Mutating a nanobody against bovine FKBP2

A lone tryptophan sits among the aromatic and aliphatic side chains of this site on the FKBP-type domain of bovine FKBP2, a peptidyl-prolyl cis-trans isomerase. All structures and binding effects here come from computation, not experiment.

Target: GDVLHMHYTGKLEDGTEFDSSLPQNQPFVFSLGTGQVIKGWDQGLLGMCEGEKRKLVIPSELGYGERGAPPKIPGGATLVFEVELLKIE

Starting nanobody: EVQLVESGGGLVQPGGSLTLSCAASGFTFRINNMAWYRQAPGKKRELVAGIDTDGDTYYMDSVKGRFTISRDNAKNSVYLQMNSLRAEDTAVYYCAALRIPRRPFDYWGQGTLVTVSS

The predicted pose of the binder on its target:
């Protein structure tokens, strides 16, 4: 239920970057554990402290599944996120 | 509250062209990736084309060179120009919106039927 302010960089397993909050210097803000984000984030970010950096390796069933997230995330893709928790509200 | 309304489908002969439109409301269009999916009878829904907020595009192999996805953020609309249509393109076409890392909208509108037949 806490509101998190995060920076992230997302890549496919081969290192291809599909998204990042860093170029815009705009943290992504969301409520943890409420289904606002993919399951891999709701589960993988539990227990993070402010200032912590974490690497999440998210299998497709906890990410975007067989559907993917076009154009950059194909179906069945494992996702690698490098995240930084900036603030908990 | 989220609405995606597809239009522009119809009956067309092989080799013909159609332009599909999708009008969006109830969310901030410009920050969402947009995509077209299709579902033929007896088949699973499949991704046809996608376009991100920067304008980068994706196409399934069988439609590359024939279909073009585009978006108009001022009109909250996404389009699919379909050229050189084949019988295999017959399907109901749906548009979709997504913002990474959010969960995808689990919303599929009515779709628009494209029938390619002589």
């Amino acid at each position: 239920g806490d509101v998190l302010h995060m920076h992230y960089t997302g890549k496919l397993e081969d290192g291809t970057e599909f998204d990042s909050s860093l170029p815009q210097n705009q943290p992504f803000v969301f409520s943890l554990g409420t289904g606002q984000v993919i399951k891999g984030w709701d589960q993988g970010l539990l227990g993070m402290c402010e200032g912590e950096k974490r690497k999440l390796v998210i299998p497709s069933e906890l990410g975007y599944g067989e559907r993917g997230a076009p154009p950059k995330i194909p179906g069945g893709a494992t996702l690698v996120f490098e995240v930084e928790l900036l603030k908990i509200e | 509250e989220v609405q995606l309304v597809e239009s522009g489908g119809g009956l067309v002969q092989p080799g013909g062209s159609l332009t599909l439109s999708c009008a969006a409301s109830g969310f901030t269009f410009r920050i969402n990736n947009m995509a077209w999916y299709r579902q033929a009878p007896g088949k699973k829904r499949e991704l046809v084309a996608g376009i991100d907020t920067d304008g980068d595009t994706y196409y399934m192999d069988s439609v590359k060179g024939r279909f073009t996805i585009s978006r108009d953020n001022a009109k909250n609309s996404v389009y699919l120009q379909m050229n050189s249509l084949r019988a295999e393109d017959t399907a109901v076409y749906y548009c979709a919106a997504l913002r990474i890392p959010r969960r995808p909208f689990d919303y599929w509108g009515q779709g628009t039927l494209v029938t390619v037949s002589s």

Numbering is sequential along each chain, not Kabat or IMGT. Residues are the nanobody's unless marked as the target's, and "the template" means the best design so far.

Design 1. I51->F changes CDR2 and P104->M changes CDR3. The starting nanobody cannot be placed reliably on the target, so the old contacts are unknown. The variant will presumably bind on par with the template, which stays. Its placement is just as uncertain.

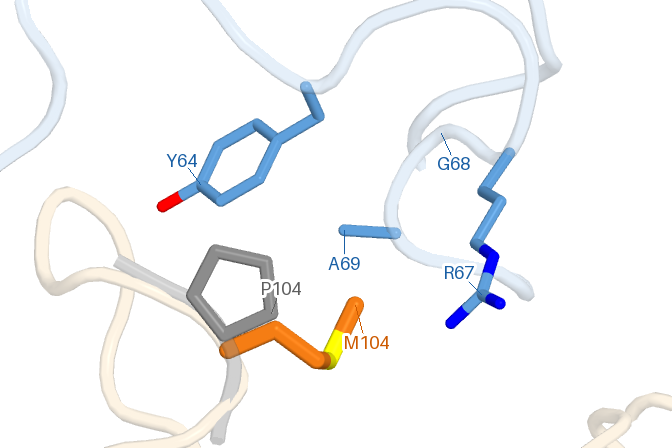
P104->M near target Y64, R67 and A69, with the old side chain gray, the new one orange and target residues blue. Dashes in these pictures mark polar contacts in a single prediction; the text goes by what most predictions agree on, which may be fewer bonds.

Design 2. I100->H and P101->L alter adjacent CDR3 residues with no known partners. Against the template, they slightly lower predicted affinity and are dropped. Losing proline may loosen the loop, but there is no dependable pose to check.

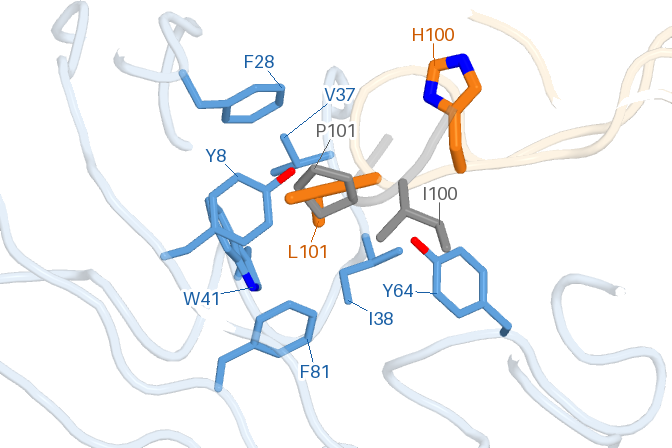
I100->H and P101->L near target Y8, F28, W41 and Y64.

Design 3. Y58->E in CDR2 joins L98->H, P101->W and R103->Y in CDR3, again with the old contacts unknown. Predicted affinity is lower, so the template stands. The complex remains unresolved and offers no explanation.

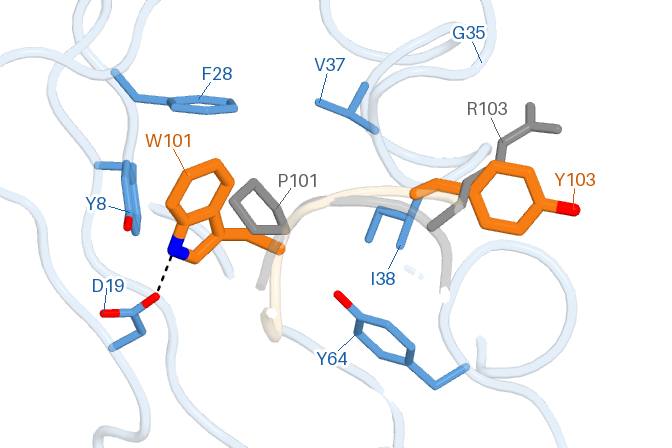
P101->W and R103->Y near target Y8, F28, I38 and Y64.

Design 4. A35->V in CDR1 and F105->W in CDR3 enlarge two hydrophobic residues whose partners are undefined. With both in place, the nanobody is expected to bind slightly more tightly, and this becomes the template. The pose is still too uncertain to say why.

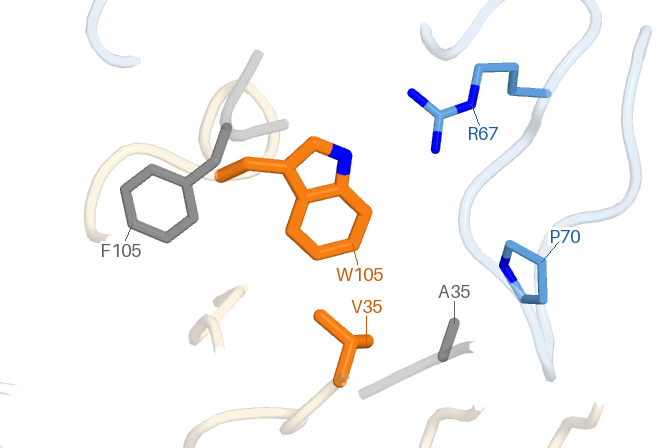
A35->V and F105->W near target R67 and P70.

Design 5. I31->S, Y58->D, R102->N and P104->E span all three CDRs, at positions without established contacts. Predicted recognition of the target is better, and all four carry forward. A credible pose now appears: D58 rests against target P71, and the N102 backbone hydrogen-bonds to target Y64. S31 and E104 make no lasting contact. Removing a proline may let CDR3 settle differently, but no single mutation can take the credit.

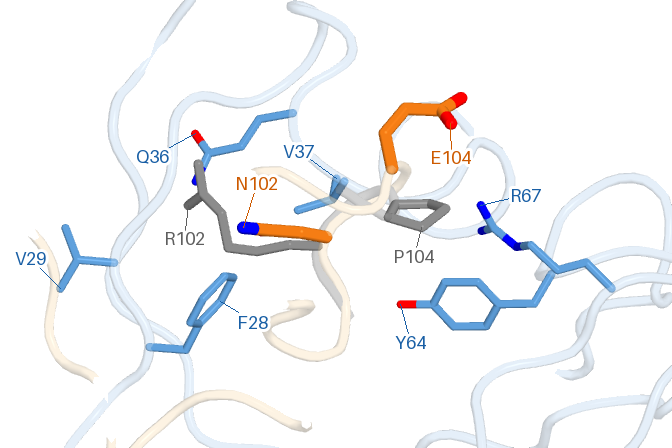
R102->N and P104->E near target Q36, Y64 and R67.

Design 6. N33->V replaces a CDR1 residue that hydrogen-bonds to the backbone of target P70, and T53->K replaces a CDR2 residue with no regular partner. This variant should bind slightly more strongly in the model, and it becomes the template. V33 only grazes target P70, while K53 forms a salt bridge with target D19. The new charge pair plausibly outweighs the lost hydrogen bond.

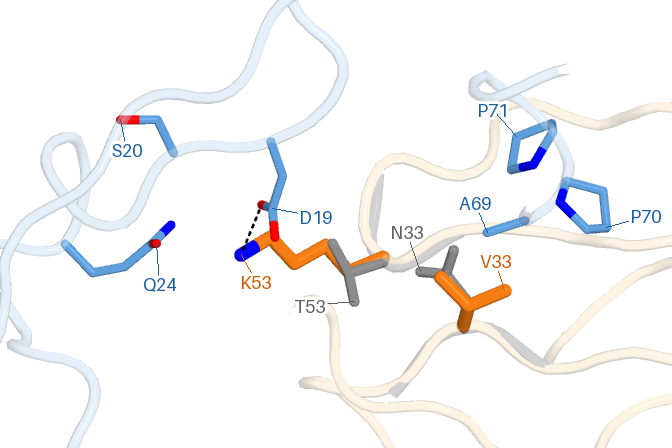
N33->V and T53->K near target D19, S20 and P70.

Design 7. I100->W and N102->V both change CDR3. I100 lies against target D19 and hydrogen-bonds through its backbone to target Y8, while the N102 backbone bonds to target Y64. Relative to the template, predicted affinity falls sharply, and the pair is discarded. No reliable pose survives. Tryptophan may be too bulky here, or beta-branched valine may distort the loop.

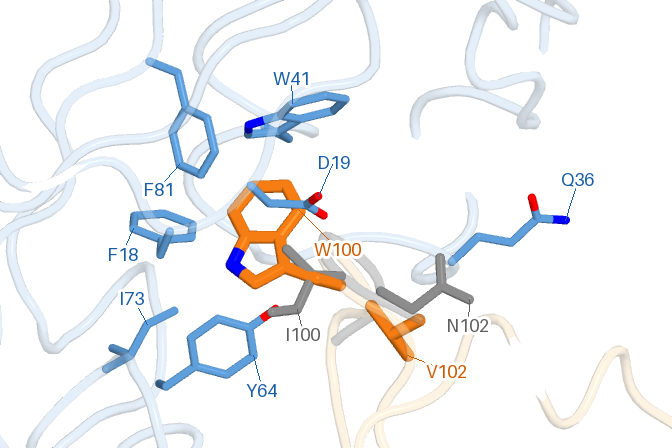
I100->W and N102->V near target F18, D19, W41 and Y64.

Design 8. R99->D reverses the charge of a residue lying against target F28, and N102->R restores arginine where the backbone bonds to target Y64. Computed affinity is slightly lower, so the template stays. D99 merely brushes target Y64. R102 keeps the backbone bond, leans on target F28 and hydrogen-bonds to the backbone of target V29. Contacts also shift elsewhere, so R102 may only partly make up for R99.

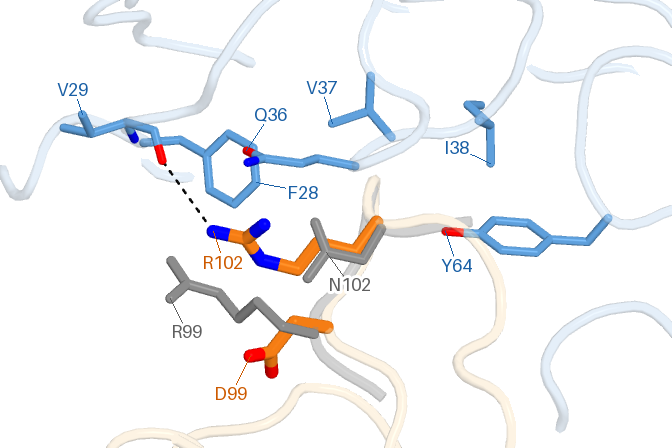
R99->D and N102->R near target F28, V29 and Y64.

Design 9. N102->S shortens the residue bonded to target Y64, and W105->N removes a ring resting on target R67 and P70. With these mutations, the nanobody is predicted to bind more loosely, and neither is kept. S102 preserves the backbone bond, but N105 hardly reaches target R67. Elsewhere, L98, I100 and R103 lose contacts with target Y64, Y8 and K39, respectively. The tryptophan may brace CDR3, though serine could share the blame.

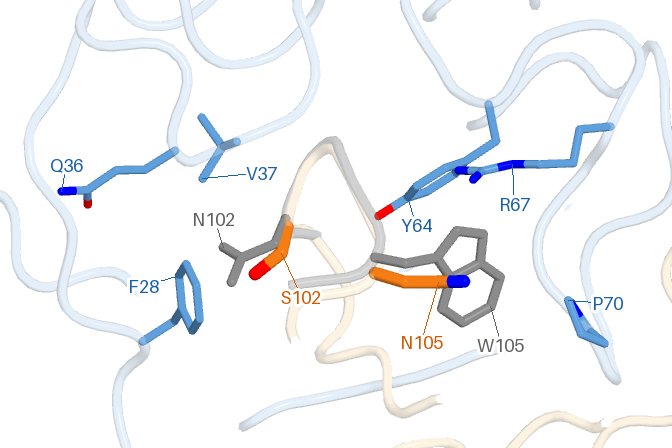
N102->S and W105->N near target Y64, R67 and P70.

Design 10. The mutations are V35->A, D54->L, R99->G and E104->P. In the template, V35 touches target P70, D54 pairs with target K72, R99 lies on target F28 and E104 skims target R67. Modelled recognition is far poorer, and the set is dropped. The pose becomes uncertain. A lost salt bridge could contribute, as could glycine and proline reshaping CDR3.

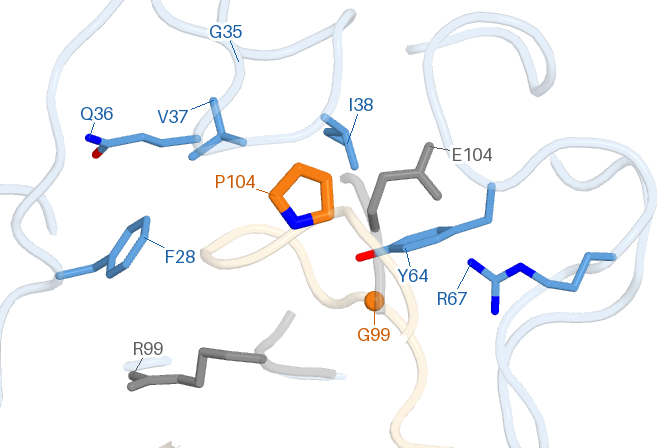
R99->G and E104->P near target F28, Y64 and R67.

Design 11. N32->Y and V35->A both fall in CDR1, where N32 has no stable target contact and V35 touches target P70. The variant is expected to bind far more strongly and becomes the template. Neither new residue holds a target contact, so the effect looks indirect. V33 now settles on target P70, R99 hydrogen-bonds to target Y8, and I100 meets target F18. Meanwhile L98, P101 and W105 give up packing against target Y64, Y8 and R67, respectively. The loops may seat better, but the two mutations' shares cannot be separated.

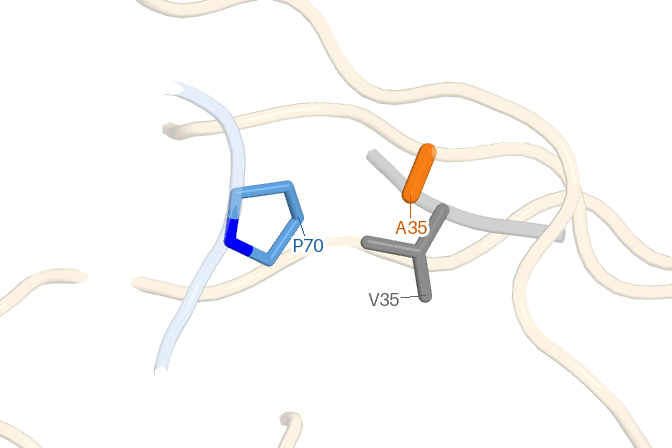
V35->A beside target P70.

Design 12. V33->G, K53->S, N102->R and R103->Y all change interface residues. V33 touches target P70, K53 bonds to target D19 and S20, and N102 to target Q36 and Y64. R103 runs along target G35 to K39, making hydrogen bonds to that backbone and a salt bridge with target D42. Against the template, predicted affinity drops steeply, so none is kept. No trustworthy pose remains, perhaps because several anchors change at once.

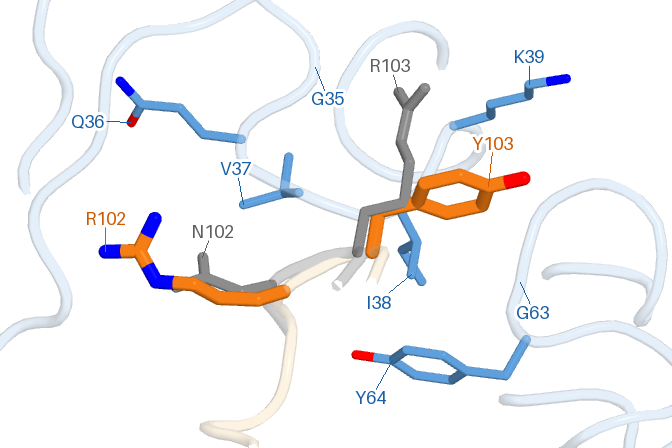
N102->R and R103->Y near target Q36, V37, K39 and Y64.

Design 13. D52->W replaces a CDR2 residue that touches target P71 and pairs with target K72, while R103->H replaces the arginine reaching target D42. Predicted affinity is far lower, and the template stands. W52 spreads over target F18 and A69 to I73, while V33 and framework L47 lose target P70. H103 keeps the backbone bond to target Q36, touches target I38 and gains a backbone bond to target R67. Both salt bridges are gone, and the added bulk probably displaces useful packing.

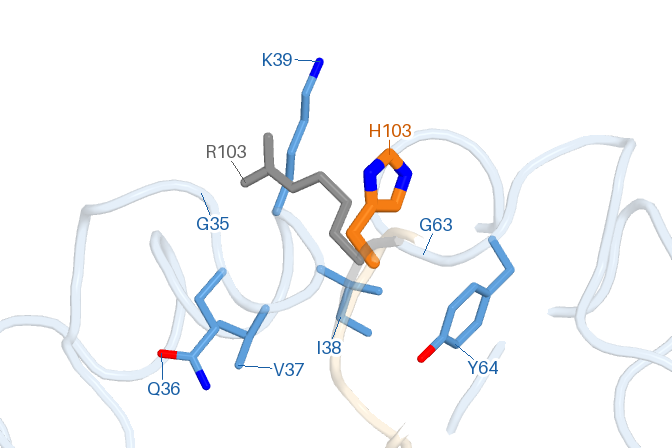
R103->H near target Q36, I38 and K39.

Design 14. L98->I changes a residue that skims target Y64 and A69, and R103->Y again replaces the partner of target D42. With both in place, the nanobody is predicted to bind about as before, so the template is unchanged. Y103 makes backbone bonds to target Q36 and R67 and rests on target I38 and Y64. New packing may offset the lost salt bridge and the lost bond from R99 to target Y8. Arginine thus seems replaceable at 103, which casts suspicion on D52->W in design 13 without isolating it.

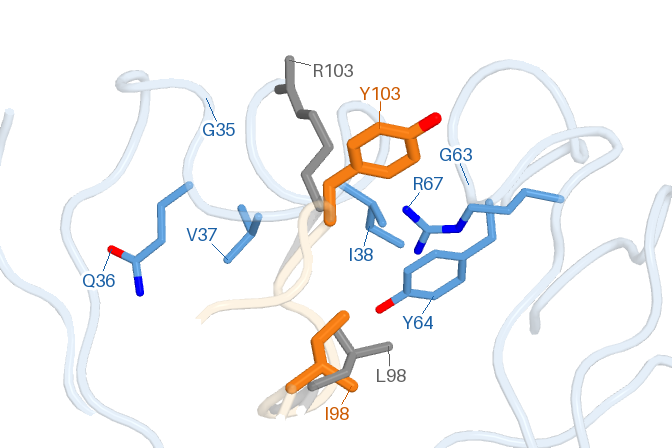
L98->I and R103->Y near target Q36, I38, Y64 and R67.

The best overall is design 11, predicted to bind far better than the start. It carries I31->S, N32->Y, N33->V, T53->K, Y58->D, R102->N, P104->E and F105->W, with position 35 back to alanine.

Final nanobody: EVQLVESGGGLVQPGGSLTLSCAASGFTFRSYVMAWYRQAPGKKRELVAGIDKDGDTDYMDSVKGRFTISRDNAKNSVYLQMNSLRAEDTAVYYCAALRIPNREWDYWGQGTLVTVSS

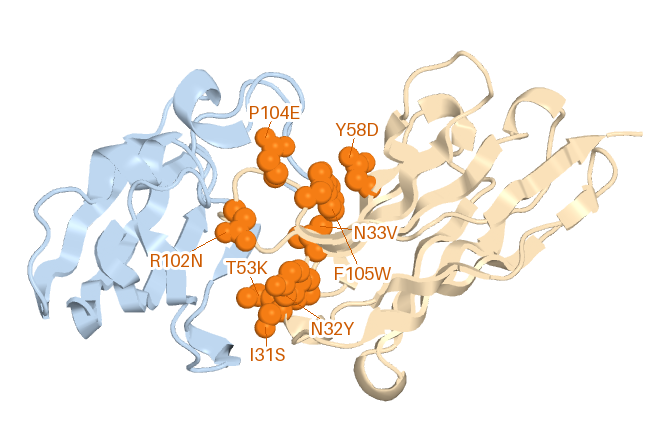
The final complex, with the target pale blue, the nanobody pale orange and side chains that differ from the start as orange spheres.

The predictions favor compact hydrophobic CDR3 residues in the aromatic pocket: I100 against target F18 and D19, and P101 against target F28, I38, W41 and F81. Backbone hydrogen bonds from positions 100 to 103 reach target Y8, I38, Y64 and Q36, so loop shape probably matters greatly. Around these, they favor a long R99 by target Y8 and F28, a polar N102 by target Q36, and arginine at 103, with tyrosine tolerated alongside L98->I.

At the rim, they favor hydrophobic V33, L47 and W105 around target P70, with D58 against target P71. Charges are complementary: D52 and D56 face target K72, and K53 faces target D19. Y32 with A35 appears to help indirectly. The changes to avoid, all tested only in combination, are tryptophan at 52 or 100, replacing R99 or P101, shrinking W105, and stripping several anchors together.